The target is an Rrf2 family transcriptional regulator.

Target sequence: MRVSQKLEYACRAMAQLAKQADAKTITRLDEIAQREAVSSNFLVQILNDLRRSGLVTSKRGKFGGYLLSGKVDDITLFDIVQSVEPTLLEDTTNTEGASGAAVNKAWSSASTIFAASLRTIKLTDLTETDSGPMFYI

Starting binder sequence: SSDADMARFYAALQRILRRRGVRVEGDGPEDFDFDAYLRSPDLDYDDLMAALDEYNAQMDARRRQ

Structure prediction before any mutation:
């Protein structure tokens, strides 16, 4: 399995916003980019996808920025994938050839298990601080 | 590819921002360096969101065709 850079950055952006959810803090684009080491150019497209899908909302004005649209506890990794890279959830196998039906059935089953696994991973799992007495930076 | 999709997104967004009168620092004809724009302390989320809303409306119209 290969996680795209877009999907990886989307997960980091969502985790950063989740860390601010309790205070309803509006986080600027440049703050997310700096804290999560994501290029601002990539981040603006990612946040637009997340906004279109309803996971993120924006505030206007000079104190504007981004925040999560709903309860952080209701958001899963599946929701993030569906928002920014729904093709990862698609099974593109066909049924051609003597073995095609069996091959398609196998990959469709694997795809279903993958989607189910993503639904069990909460966004809040991504907000945990690394364990131990490591540096705070 | 994601690079081609990114380039199309930037070209469209930059075109919209320019038509709306927004200045975009470092915007050469071949490179759409939104880093300078997006990192500006004067970034206006009114302008950015209006441009993104227009982009999204254009994309939605294409899907209906």

The structures and binding effects described here, however plausible, are computed predictions and have not been measured.

Introducing D33K into the binder leaves its predicted affinity for the target about the same. Position 33 lies in a binder loop, where neither aspartate nor lysine keeps up a contact with the target, which may be why even a charge reversal is tolerated. The starting design remains the parent sequence, the one from which mutants are made and against which they are judged.

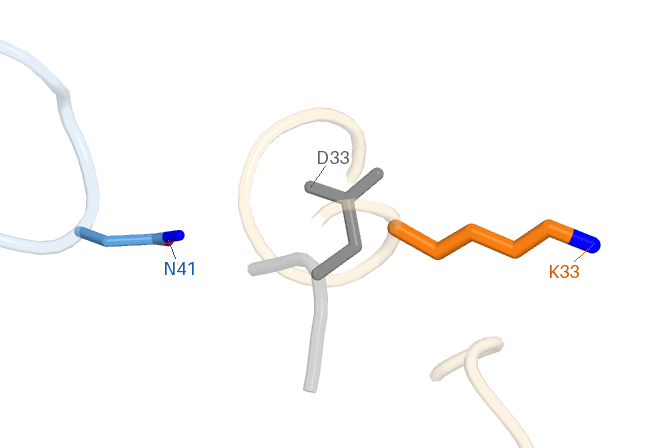
D33K with target N41, showing the old side chain in gray, the new one in orange and the target residue in blue. Only one of the repeated predictions is pictured each time, with dashes for its possible hydrogen bonds; the text goes by what most predictions agree on, which may be fewer bonds.

D35E is expected to make little difference to binding. In the binder's second helix, D35 only grazes target S40 and N41. The longer glutamate reaches N41, resting against it and forming a hydrogen bond. A surface hydrogen bond often just replaces one with water, which could explain the lack of benefit. The mutation is not kept.

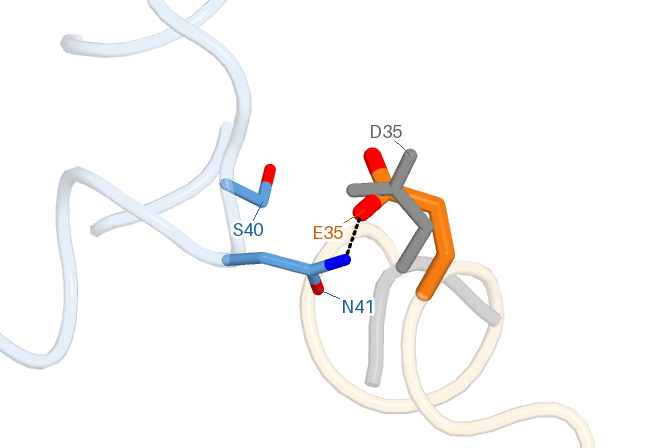
D35E with target S40 and N41.

The computed affinity of the D33N/L38F/L43R mutant, set against the parent sequence, comes out behind. In the second helix, binder L38 lies against target L29, S40 and V44, and phenylalanine retains only L29 and V44. In the binder's loops, N33 brushes target N41, while R43 stays at the fringe of target R28. Binder F32, F34 and D35 gain contacts around target S40 and N41, but these do not compensate. An awkward ring or neighboring positive charges could be responsible; the effects cannot be separated, and all three mutations are dropped.

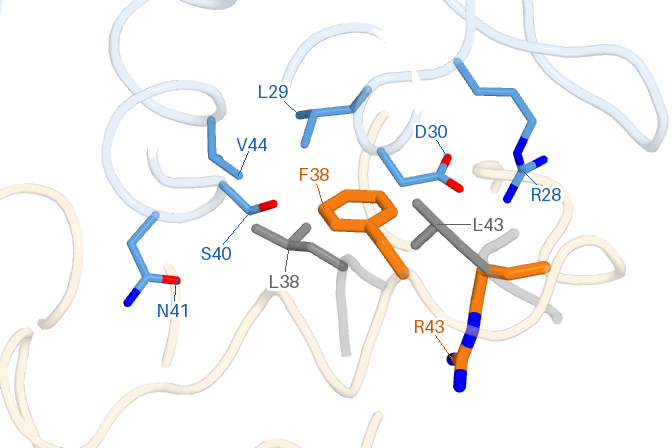
L38F and L43R with target R28, L29, D30, S40, N41 and V44.

Carrying Y45D, the binder forms a predicted interaction far weaker than that of the parent sequence. From the third helix, Y45 nestles among target R28, L29, R60, G64 and G65 and hydrogen-bonds to the backbone of L29. Glycines leave the target's backbone exposed, a good surface for a flat ring and a poor one for a small, charged aspartate. The mutant cannot be placed reliably on the target, so its contacts are unknown, but the result suggests that Y45 is an anchor. The tyrosine stays.

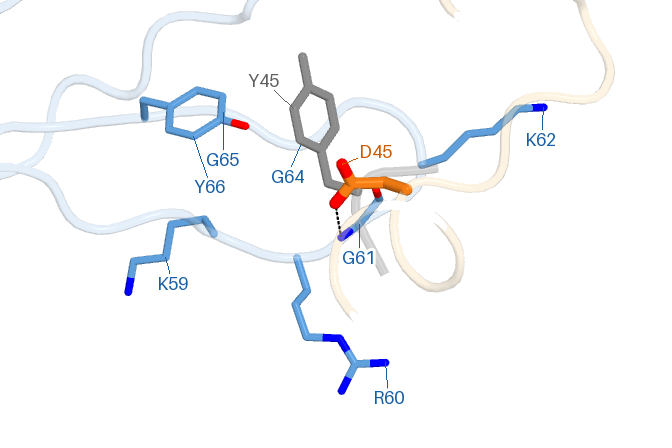
Y45D with target K59 to K62 and G64 to Y66.

N56V: a much worse binder, by prediction. In the third helix, N56 hydrogen-bonds to target N48 and leans on target R52. Valine preserves the R52 contact, but its side chain cannot form the bond, and new packing of binder L48 and L52 against target V44 does not make up for it. The missing polar partner for N48 is a likely cause, and asparagine is retained.

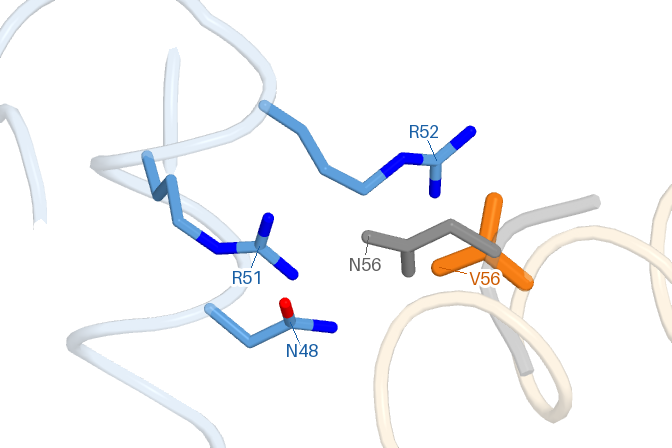
N56V with target N48, R51 and R52.

Introducing F34L into the binder increases its predicted affinity. In the second helix, F34 hardly reaches target N41, and the leucine has no consistent target contact in this model. Elsewhere, binder L13 now meets target V44. The smaller side chain may let the helices settle better against the target, though direct contacts do not explain the gain. This mutant becomes the parent sequence.

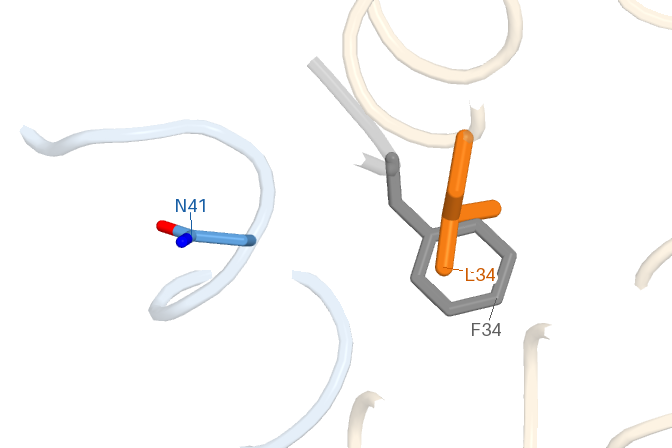
F34L with target N41.

Together, D5N, G28R and A50D are predicted to improve binding. Binder position 5, in the first helix, skims target Q45 before and after, and loop position 28 stays out of contact. In the third helix, however, an alanine that scarcely reached target R60 becomes an aspartate that forms a salt bridge with it.

The surrounding contacts shift too. Target R60 gives up its salt bridge with binder D53 and gains both a salt bridge and a backbone hydrogen bond with binder D46. Binder D44 meets target K62, while binder P41 loses a backbone hydrogen bond to target R28. A50D is the most plausible contributor, since it sets an acid beside an arginine, but it is not tested alone. All three mutations join F34L in the parent sequence.

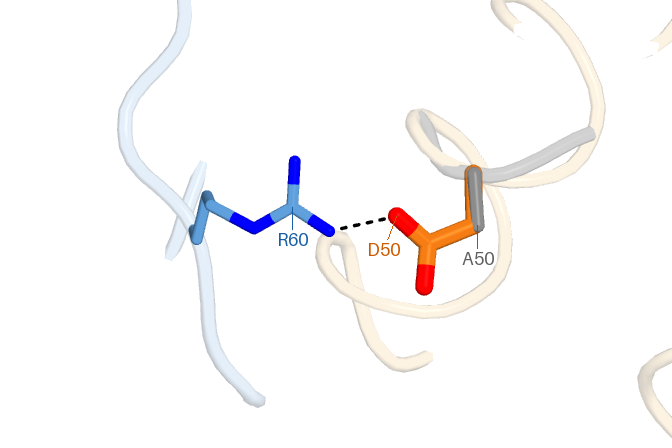
A50D with target R60.

The modelled affinity of the R19E/D35S/D46S mutant comes out roughly even with that of the parent sequence. Binder position 19, in the first helix, has no lasting target contact. Serine at binder position 35 trades a hydrogen bond to target S40 for one to N41. Serine at 46 loses the salt bridge with target R60 but keeps the backbone-mediated hydrogen bonds with R60 and G61. Those bonds, with added packing on target L29 and V44, may cover the loss. The parent sequence is unchanged.

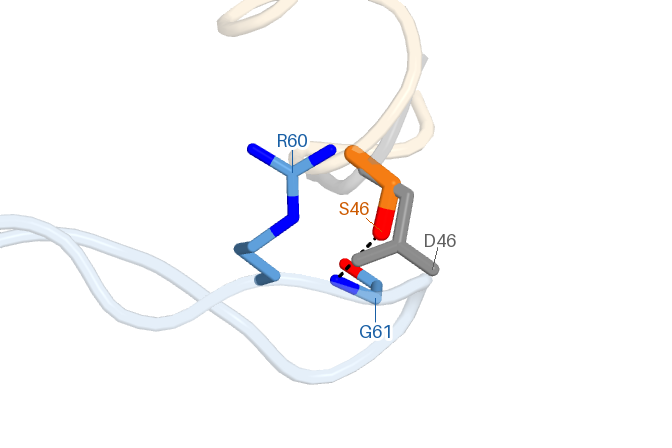
D46S with target R60 and G61.

Carrying D46W, the binder is predicted to hold the target more weakly than the parent sequence does. Tryptophan lies against target R60 and G61 but forfeits both the salt bridge and the hydrogen bonds, and binder D44 loses touch with target K62. Binder D53 pairs with R60 again, without rescuing the mutant. Since serine was tolerated in the previous mutant, lost hydrogen bonds or excess bulk seem likelier causes than lost charge. D46 stays.

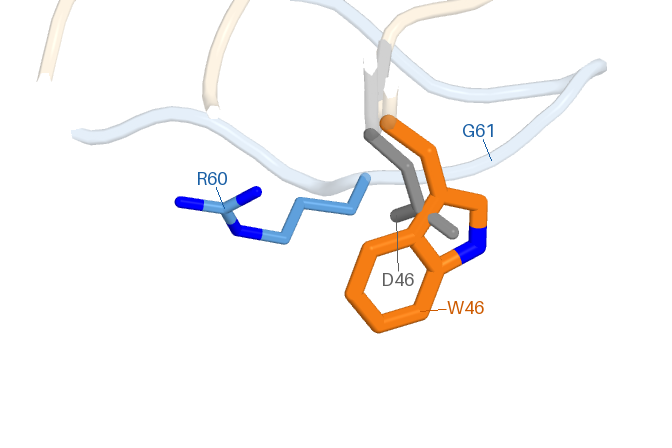
D46W with target R60 and G61.

D50Q with L52Q and N56T: a worse binder in the prediction. All three sit in the third helix. Binder Q50 no longer engages target R60, and binder D46 also loses its salt bridge and backbone bond to that arginine. Binder Q52 exchanges leucine's hydrophobic contact with target V44 for a hydrogen bond to its backbone, while T56 preserves the contacts with target N48 and R52. The changes around R60 and V44 are thus reasonable suspects, though neither is isolated. The set is discarded.

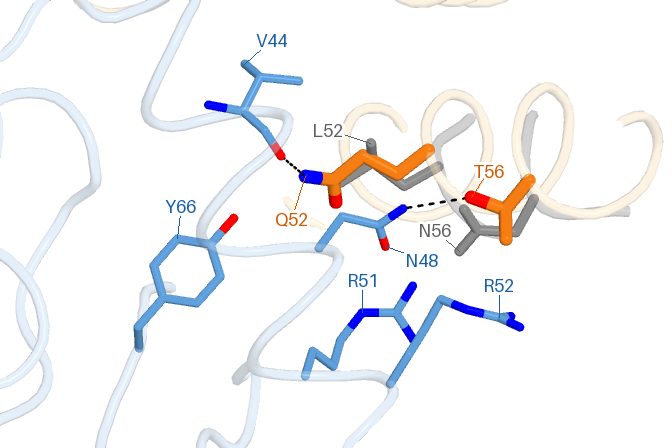
L52Q and N56T with target V44, N48, R51, R52 and Y66.

Introducing D44S, Y45L and L52V sharply decreases the binder's computed affinity. Serine at loop position 44 loses the contacts with target G61 and K62. Leucine at 45 only brushes the site that tyrosine filled, and the hydrogen bonds to the backbone of target L29 and G61 disappear. The shorter valine at 52 reaches target N48 but no longer V44. The result fits an anchoring role for Y45, although the other mutations may share the blame. None is kept.

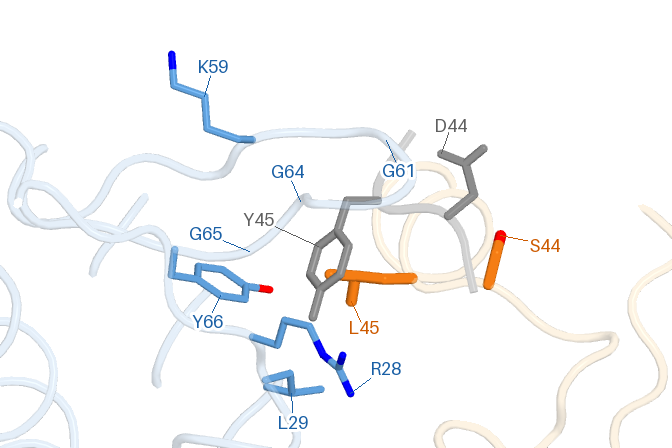
Y45L and D44S with target R28, L29, K59, G61 and G64 to Y66.

Combining M6Y, D46W and N56Y is expected to impair binding severely. In the first helix, M6 rests on target N41, V44 and Q45; tyrosine swaps V44 for F42 and bonds to the backbone of N41. Binder W46 again loses the polar contacts with target R60 and G61, while Y56 still hydrogen-bonds to target N48. D46W alone was less damaging, so one or both tyrosines probably add a cost that their contacts do not reveal. The parent sequence stands.

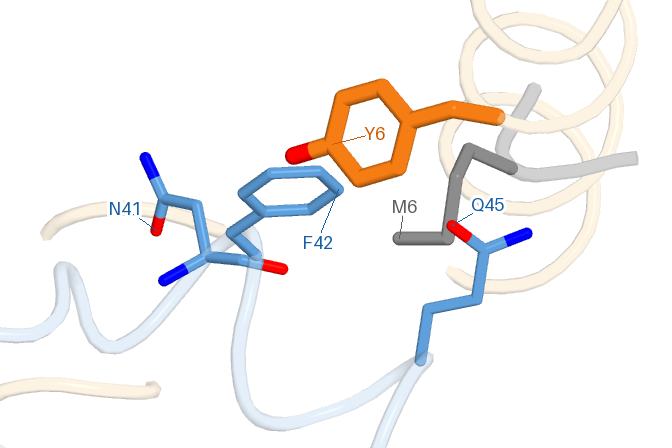
M6Y with target N41, F42 and Q45, with the old binder superimposed on the new pose.

The predicted affinity of the D46S mutant, set against the parent sequence, comes out about even. Now tested alone, serine again keeps the hydrogen bonds with target R60 and G61, while binder L43 and Y45 gain packing on target L29, and binder L48 on target V44. This supports the idea that a small, polar side chain matters more here than a negative charge. With no gain, the mutation is not adopted.

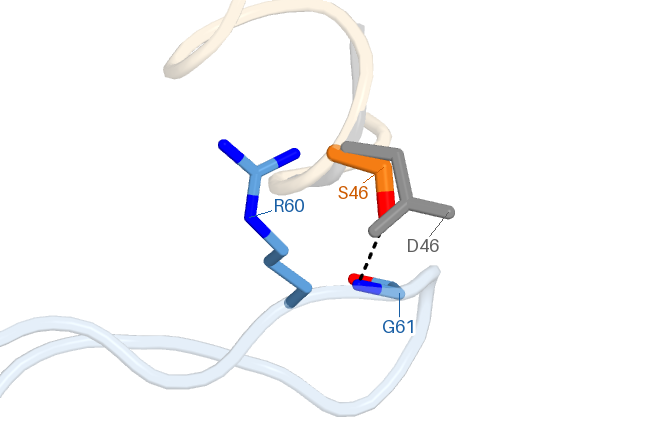
D46S with target R60 and G61.

Carrying L43A, the binder forms a modelled interaction that about matches that of the parent sequence. This loop leucine makes only glancing contact with target R28 and K62, and alanine still grazes K62. Binder L38 and Y45 pick up contacts with target D30 and L29, respectively. The leucine's bulk appears dispensable, but removing it offers no advantage, so it remains.

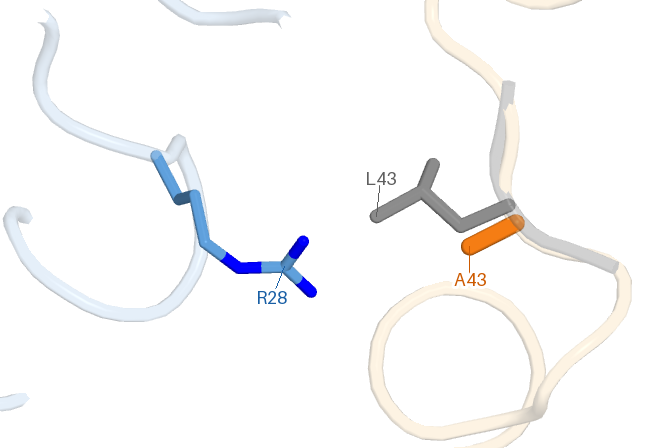
L43A with target R28.

R23K: essentially no change in predicted binding. Neither residue at this binder loop position has a stable target contact, and the positive charge is conserved, so the interface has little to respond to. The parent sequence keeps its arginine.

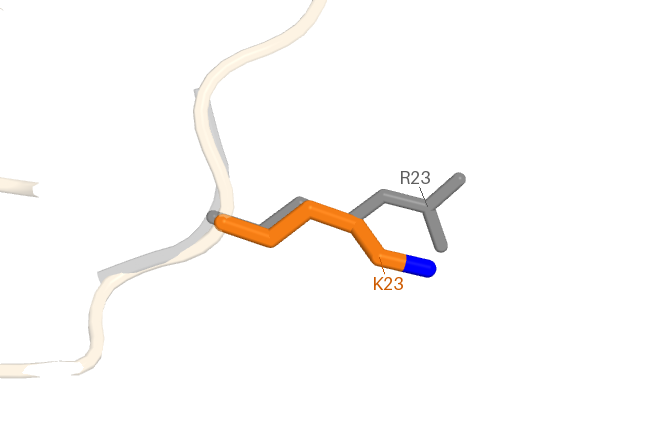
R23K, with no target residue near enough to be drawn.

Introducing L43D, M49N and Y55H greatly decreases the binder's predicted affinity. In the third helix, M49 fits against target R51, S58 and Y66; asparagine hydrogen-bonds to the first two but leaves Y66. Farther along that helix, H55 loses the tyrosine's contact with target Q45 and only skims N48. Binder D43 gains a salt bridge with target R28. The new polar contacts seem a poor exchange for the lost packing, although no single mutation can be blamed. All three are dropped.

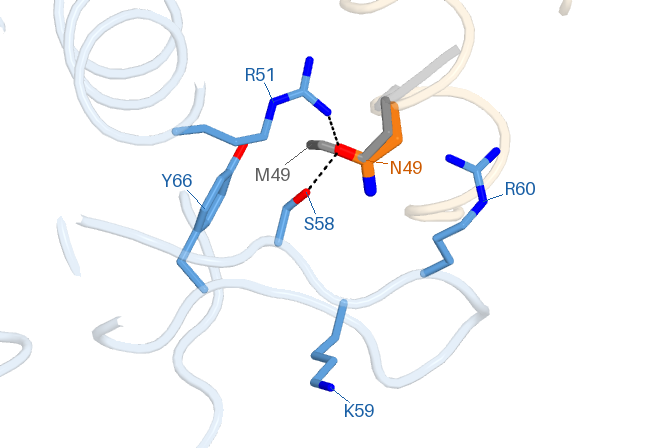
M49N with target R51, S58, K59, R60 and Y66.

D35S is predicted to make no real difference to binding. Binder D35 hydrogen-bonds to target S40 in the parent sequence, whereas serine hardly reaches it. Together with the earlier glutamate mutant, this suggests that hydrogen bonds from this position contribute little. The mutation is not carried forward.

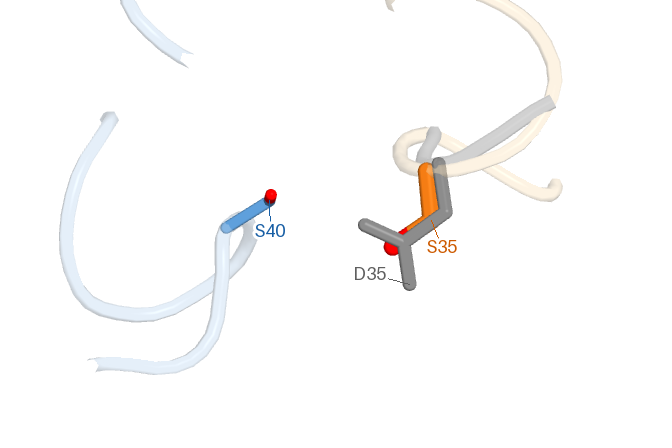
D35S with target S40.

The computed affinity of the L43T mutant comes out behind that of the parent sequence. Threonine, like leucine, only grazes target R28, and the larger changes occur elsewhere. Binder D44 leaves target K62, binder Y45 loses its backbone bond to target G61, and binder M49 leaves target R51. Gains such as a backbone bond from binder S40 to target R28 do not compensate. Because alanine was tolerated, smaller size is an unlikely cause; the polar, beta-branched threonine may instead reshape the loop. L43 stays.

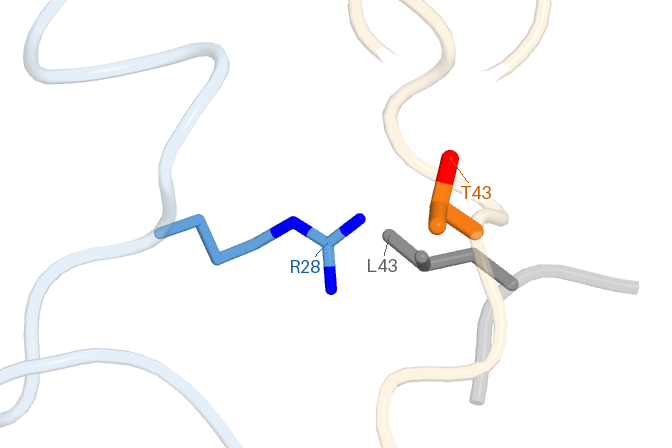
L43T with target R28.

Carrying L38N, D46H and L48Y, the binder forms a predicted interaction far weaker than that of the parent sequence. Before mutation, binder L38 covers target L29 and makes a backbone bond to R28, binder D46 engages target R60 and G61, and binder L48, in the third helix, lies just within reach of target L29 and Y66. The mutant has no dependable bound arrangement, so its contacts cannot be read. Lost hydrophobic packing and added bulk are both possible causes, and the mutant is discarded.

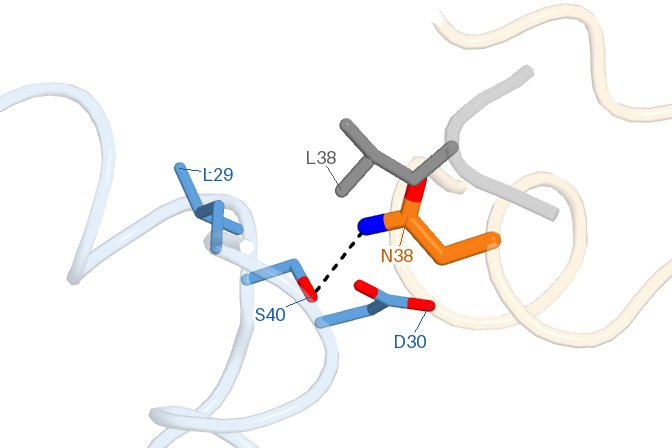
L38N with target L29, D30 and S40.

The best design overall carries D5N, G28R, F34L and A50D. It is predicted to bind far better than the starting design, and its interface is modelled with confidence.

Final binder sequence: SSDANMARFYAALQRILRRRGVRVEGDRPEDFDLDAYLRSPDLDYDDLMDALDEYNAQMDARRRQ

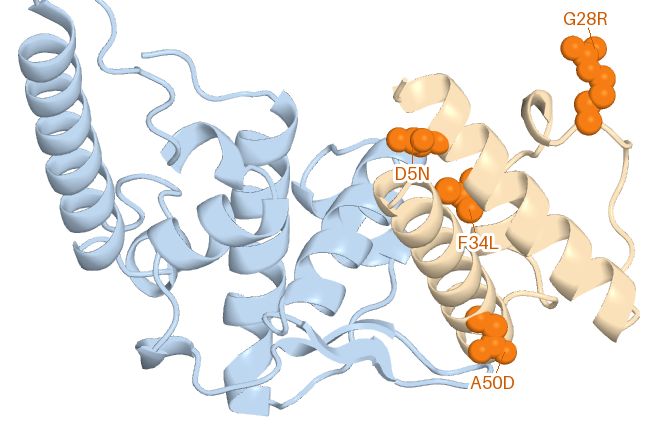
The final complex, with the target in pale blue, the binder in pale orange and the side chains that differ from the start as orange spheres.

The predictions favor a binder whose third helix carries much of the interface. They point to tyrosine at binder position 45, with its ring against target R60 and G64 to Y66 and a hydrogen bond to the backbone of L29, and to asparagine at 56 as a partner for target N48. Binder position 46 suits a small, polar residue, aspartate or serine, that preserves the bonds with target R60 and G61. Evidence from combined mutations also supports hydrophobic side chains at binder M49 and L52, which cover target Y66 and V44. Binder D50, D53 and D60 pair with target R60, R51 and R52, respectively, suggesting that acids suit this basic surface, although none is tested alone.

Outside that helix, the favored design covers target L29 with binder L38, and target V44 with binder M6, F9 and L34. Leucine is preferred to phenylalanine at 34, where in the final model it also meets target S40 and N41. Binder positions 23, 33 and 35 tolerate the single mutations tried. The predictions argue against aspartate at binder position 45, valine at 56, tryptophan at 46 and threonine at 43 and, more tentatively, against giving up hydrophobic packing for extra hydrogen bonds.